The target was an SLH domain-containing protein from Acidobacteriota, or possibly a single domain of it.

Target sequence: MPETPKEKLKKMTAWSSDPVLTEAEVDELLGQSSLMDAAGLGPLDEQWTPTYDLNAAAAAGWMIKAGRASELTEVDPPGSGIMTSQVFQNCLTLARVYRAKVRMSLSVR

Starting minibinder sequence: SLSPEETNDLKAEVLEAIAAELPDDDDDDLLIQINQHLQAIAGGDSKDSVEKIVKLADGKGVDVDLVFDRVESFIDAIQ

All structures and binding changes described here were predicted by computation, and none was confirmed by measurement.

A12F, in helix 1 of the binder, was expected to come out ahead of the starting design if tested. The alanine had only grazed target T93, R96 and V97, whereas the phenylalanine packed against R96, V97 and A100. Its ring probably suited the surface formed by these small nonpolar residues and the arginine's aliphatic stem. Binder N35 also came to rest on target L94. A12F became the incumbent.

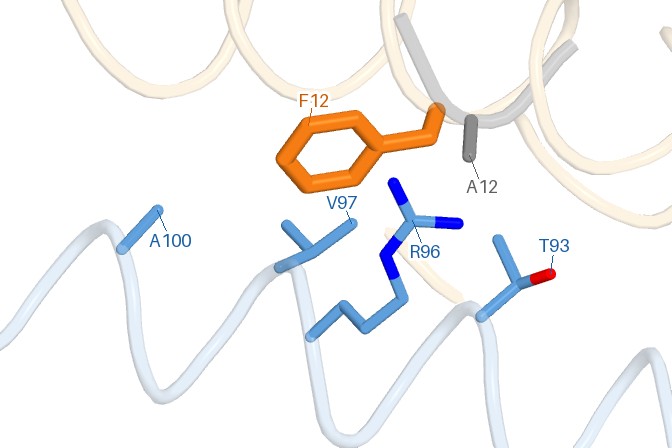
A12F beside target T93, R96, V97 and A100, with the old side chain in gray, the new one in orange and target residues in blue. Throughout, dashed lines are the polar contacts of just the one model drawn; the text counts only contacts that most of the models share.

Predicted binding strength for N35Y, in helix 2, was far lower than for the incumbent. The asparagine had packed against target L94, but with tyrosine the binder could not be placed reliably. The site may have lacked room for a ring. The substitution was dropped.

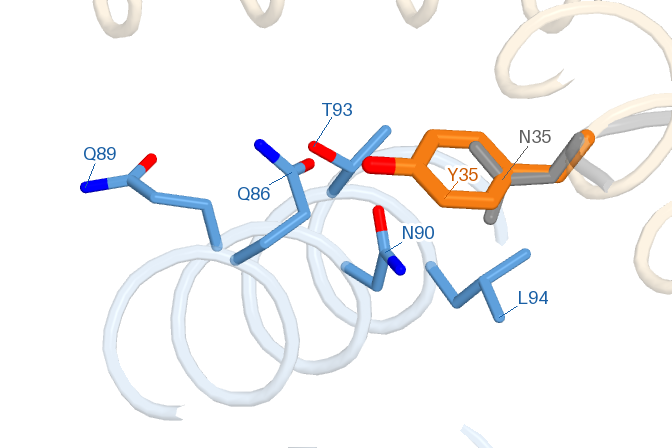
N35Y laid onto the earlier design's pose, near target Q86, Q89, N90, T93 and L94.

When Q39R was introduced into helix 2, modelled binding was greatly weakened. The glutamine had lain against target Q86, and the variant had no dependable binding geometry. A longer, charged side chain may have been a poor match for this neutral polar neighbor. Q39 stayed.

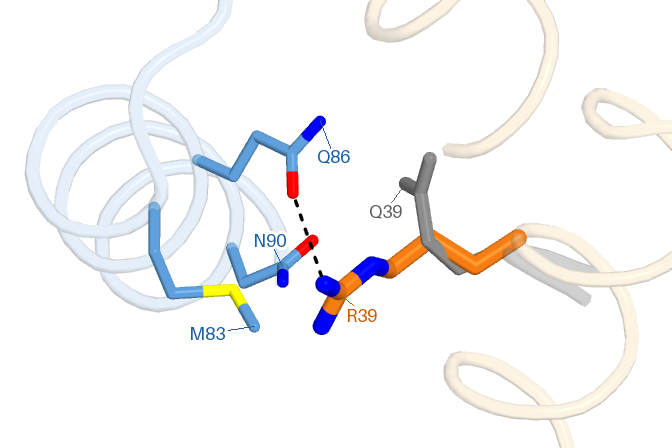
Q39R with target M83, Q86 and N90.

If tested, E16F/N35Y was expected to fall far behind the incumbent. Binder E16, in helix 1, had only brushed target A100 and M104, while N35 had packed on L94. No trustworthy complex emerged. Since N35Y alone had produced the same result, little could be learned about E16F, and neither was kept.

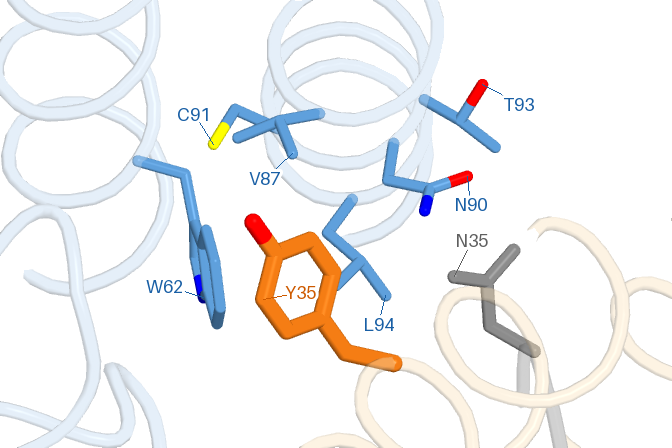
N35Y from the E16F/N35Y variant, laid onto the earlier design's pose near target W62, N90, T93 and L94.

The I32V variant, altered in helix 2, had a higher computed binding strength than the incumbent. Isoleucine had packed against target M12, W62 and L94. Valine made only light contact with these and with target K11, A14 and Y98. In the binder's loop, however, D24 gained a backbone hydrogen bond to target N55, and D29 packed on target K11. Shortening the side chain by a carbon may have let the neighboring loop settle against the target. The incumbent now carried A12F/I32V.

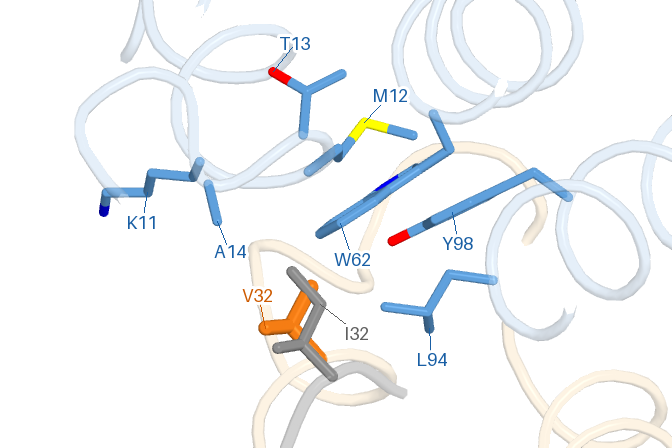
I32V among target K11, M12, A14, W62, L94 and Y98.

Introducing F12W into the incumbent sharply weakened predicted binding. Phenylalanine had packed on target R96 and V97, while tryptophan left the binder's placement uncertain. The larger indole may not have fitted the space that accommodated a phenyl ring. F12 was retained.

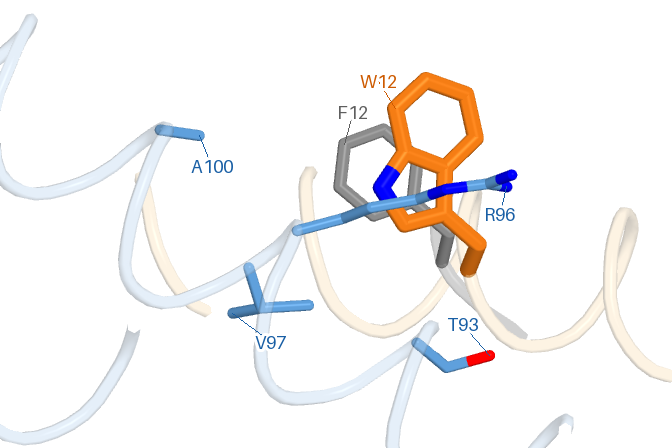
F12W with target T93, R96, V97 and A100.

D24H/N35F was predicted to finish far behind the incumbent. In the binder's loop, D24 had made its backbone hydrogen bond to target N55 and had both packed against and hydrogen-bonded to target S105. Binder N35 had rested on target L94. The variant gave no credible arrangement. This was consistent with a ring being too bulky at position 35, but D24H could also have been responsible. Both were discarded.

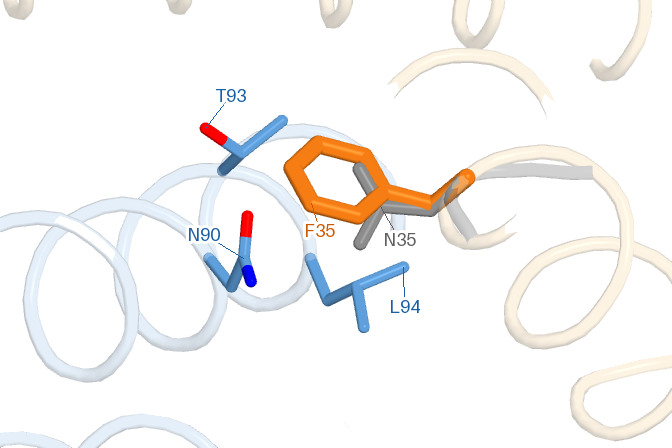
N35F from the D24H/N35F variant, laid onto the earlier design's pose near target N90, T93 and L94.

Binding strength for E16K was modelled as lower than for the incumbent. The glutamate had made only glancing contact with target A100 and M104. Lysine packed on A100, and binder V32 packed on target W62, so the added contacts did not explain the decline. One possibility was that a positive charge was unwelcome along a target helix bearing R96 and K101. E16 remained.

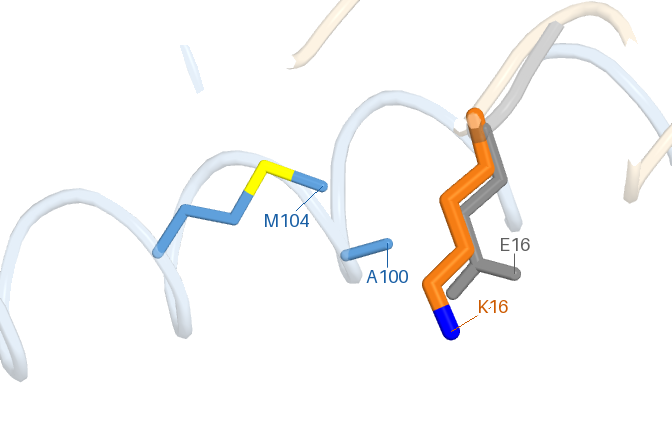
E16K with target A100 and M104.

When D28W was placed in the binder's loop, computed binding was much weakened. The aspartate had skimmed target K11, M12 and Y98, and the tryptophan variant could not be positioned with confidence. Light contact evidently need not mean spare room, although the lost negative charge near target K11 may also have mattered. The incumbent stood.

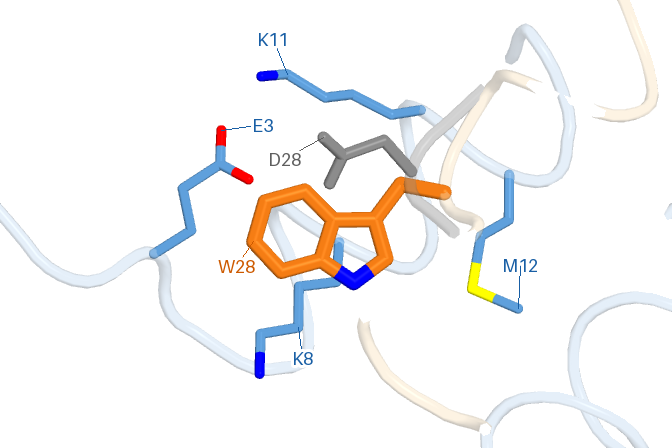
D28W near target E3, K8, K11 and M12.

Put to a test, D27F/N35Y was expected to trail the incumbent by a wide margin. Binder D27, in the loop, had just reached target M12, and N35 had packed on target L94. The variant yielded no reliable complex. N35Y could have accounted for that by itself, leaving the effect of D27F unknown. The pair was set aside.

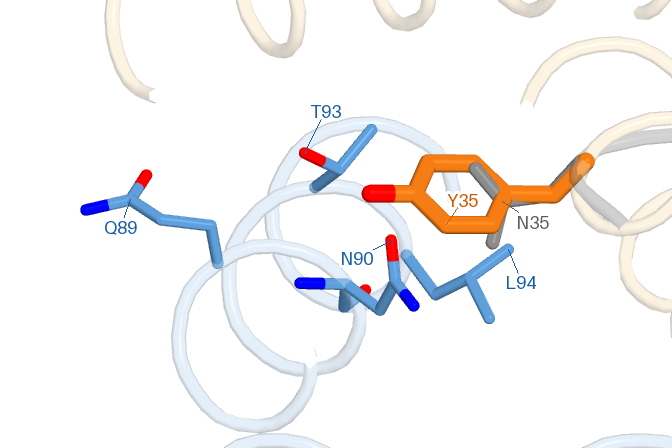
N35Y from the D27F/N35Y variant, laid onto the earlier design's pose near target Q89, N90, T93 and L94.

Predicted binding strength for K11R, in binder helix 1, was far below the incumbent's. Lysine had hydrogen-bonded to target N90, whereas arginine bonded to T93. Binder N8 switched its own hydrogen bond from target T93 to Q89, and binder D24 lost its backbone bond to target N55. Binder N35 gained a bond to target N90 and binder E16 packed on target A100, but these apparently did not compensate. With the charge conserved, the result suggested that lysine's reach and bonding geometry mattered. K11R was rejected.

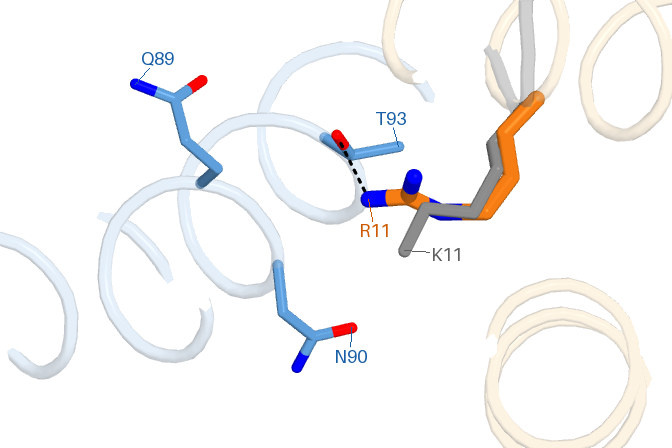
Binder K11R with target Q89, N90 and T93.

With F12M introduced into the binder, modelled binding was greatly weakened. Methionine packed on target R96 and V97 just as phenylalanine had, and binder V32 gained packing on target W62. The contacts offered no clear explanation, though a flexible chain may have been a poor substitute for a rigid, flat ring. F12 stayed.

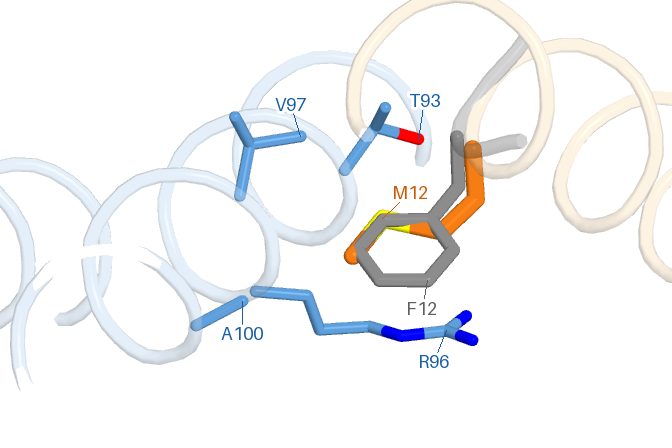
Binder F12M with target T93, R96, V97 and A100.

If tested, binder K11L was expected to come out behind the incumbent. Leucine could not make lysine's hydrogen bond to target N90 and only grazed T93. Binder N8 again traded target T93 for Q89, and binder L31 lost its packing on target V97, although binder E16 packed on target A100. Both substitutions at position 11 had given up the bond to N90 and redirected N8, suggesting that lysine helped hold this polar network in place. It was kept.

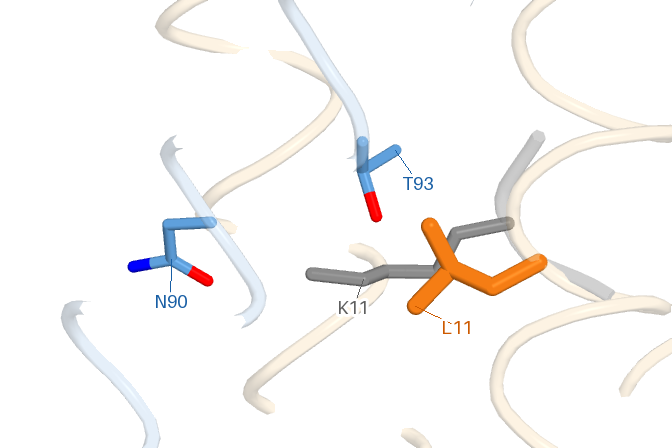
Binder K11L with target N90 and T93.

Computed binding strength for A19N, in helix 1, was much lower than for the incumbent. Alanine had packed on target K101, and asparagine kept that packing while adding a hydrogen bond. Binder D28 also gained a backbone bond to target Y98, and binder V32 packed on target W62. However, binder A20 lost its packing on target M104, and binder D24 its backbone bond to target N55. The larger polar side chain may have displaced this end of the helix. A19 was retained.

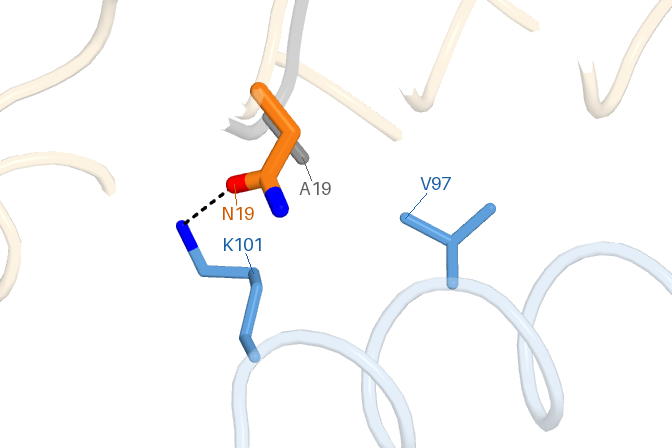
A19N with target V97 and K101.

When F12S was introduced, predicted binding was weakened. Serine hydrogen-bonded to target T93 and still packed on R96, but lacked phenylalanine's packing on V97. Binder L31 also came off V97, and binder D24 lost its backbone bond to target N55. Binder E16 moved onto target V97 and A100, and binder N8 bonded to target Q89, apparently without making up for the ring. Size alone did not explain this position, since serine cost less than methionine had. The incumbent was unchanged.

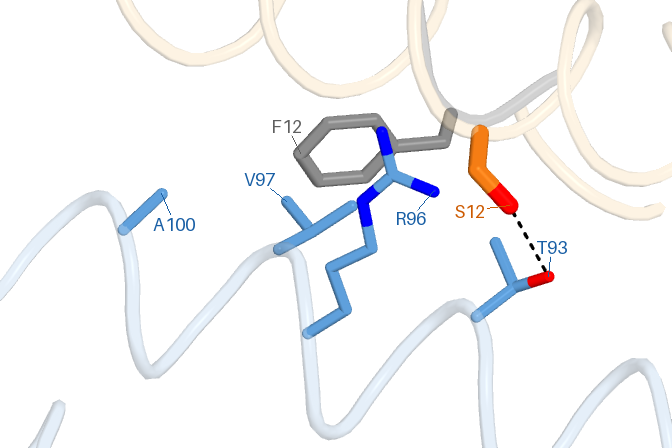
F12S with target T93, R96, V97 and A100.

F12I/V32I was expected to land far behind the incumbent in a test. Binder F12 had packed on target R96 and V97, while V32 had lightly touched the patch around target M12, W62 and L94. The variant's binding mode was unresolved. It removed the ring and restored the longer side chain at position 32, and the two effects could not be separated. Neither was carried forward.

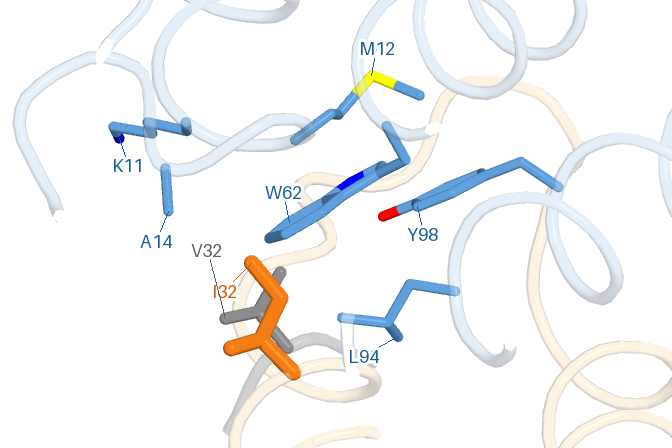
V32I from the F12I/V32I variant, among target K11, M12, W62, L94 and Y98.

Modelled binding strength for D26V/D27E, both in the binder's loop, was higher than for the incumbent. D26 had made no persistent target contact, and valine just reached target K101. D27 had only brushed target M12, whereas glutamate packed on target K8 and L54 and formed a salt bridge with K8. Its extra methylene plausibly supplied the reach, but neither substitution was tried alone, so the gain belonged to the pair. Binder D24 lost its backbone bond to target N55, which therefore appeared dispensable. Both substitutions joined the incumbent.

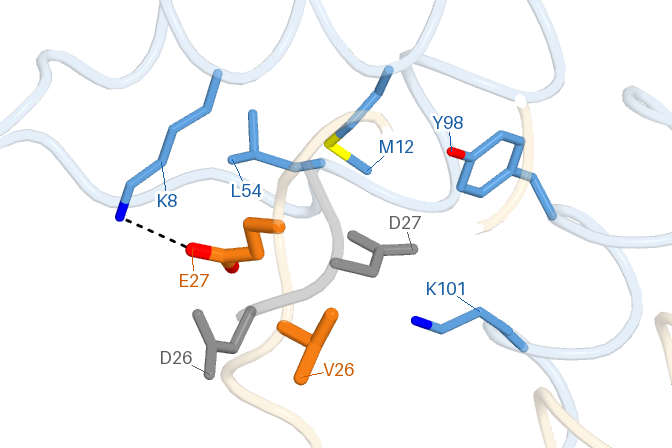
D26V/D27E with target K8, M12, L54, Y98 and K101.

Introducing F12Y greatly weakened computed binding. Tyrosine packed on target R96 and V97 as phenylalanine had, but binder L31 lost its packing on V97. The added hydroxyl may have been hard to accommodate and disturbed the shared fit around that valine, though the contacts only partly explained so large a drop. F12 was kept.

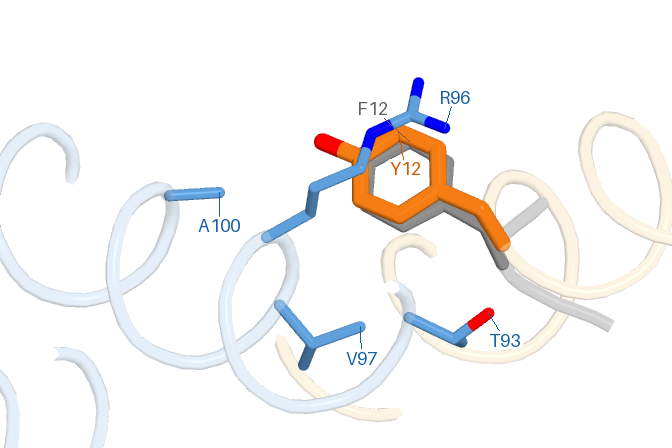
F12Y with target T93, R96, V97 and A100.

The best design overall was A12F/D26V/D27E/I32V. It was predicted to bind far better than the starting design, and its interface was modelled with confidence.

Final minibinder sequence: SLSPEETNDLKFEVLEAIAAELPDDVEDDLLVQINQHLQAIAGGDSKDSVEKIVKLADGKGVDVDLVFDRVESFIDAIQ

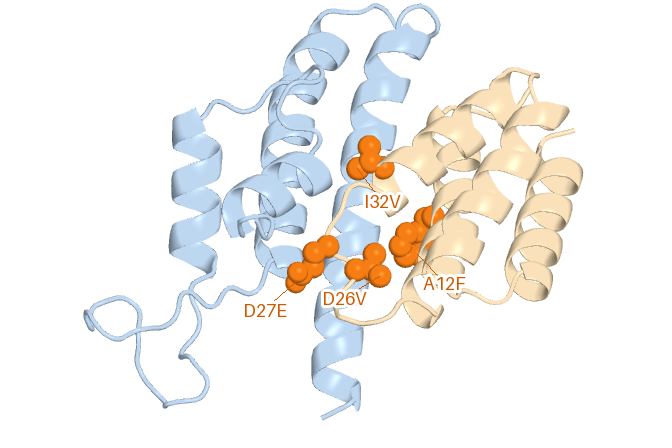
The final complex, with the target in pale blue, the binder in pale orange and the side chains that differ from the start as orange spheres.

For this target, the predictions favored a nonpolar center around target V97, covered by binder F12, L15 and L31, with F12 also on target R96 and L31 on target Y98. Position 12 called specifically for phenylalanine, which outdid smaller, more flexible, larger and hydroxylated alternatives. Small side chains suited the end of helix 1, where binder A19 and A20 met target K101 and M104. In helix 2, the predictions preferred valine to isoleucine at position 32, a compact asparagine at 35 against target L94, and glutamine to arginine at 39.

Around that center, the favored design placed binder K11 and N8 in hydrogen bonds with target N90 and T93, and binder P4 and E5 against target Q86 and Q89. Acidic side chains met the target's basic ones: binder D9 with R96, binder D29 with K11, and binder E27, introduced together with V26, with K8. The predictions argued against bulky rings at binder positions 28 and 35, a positive charge at 16, and replacing the lysine at 11. They also cautioned against valuing a new hydrogen bond when it came at the expense of existing packing.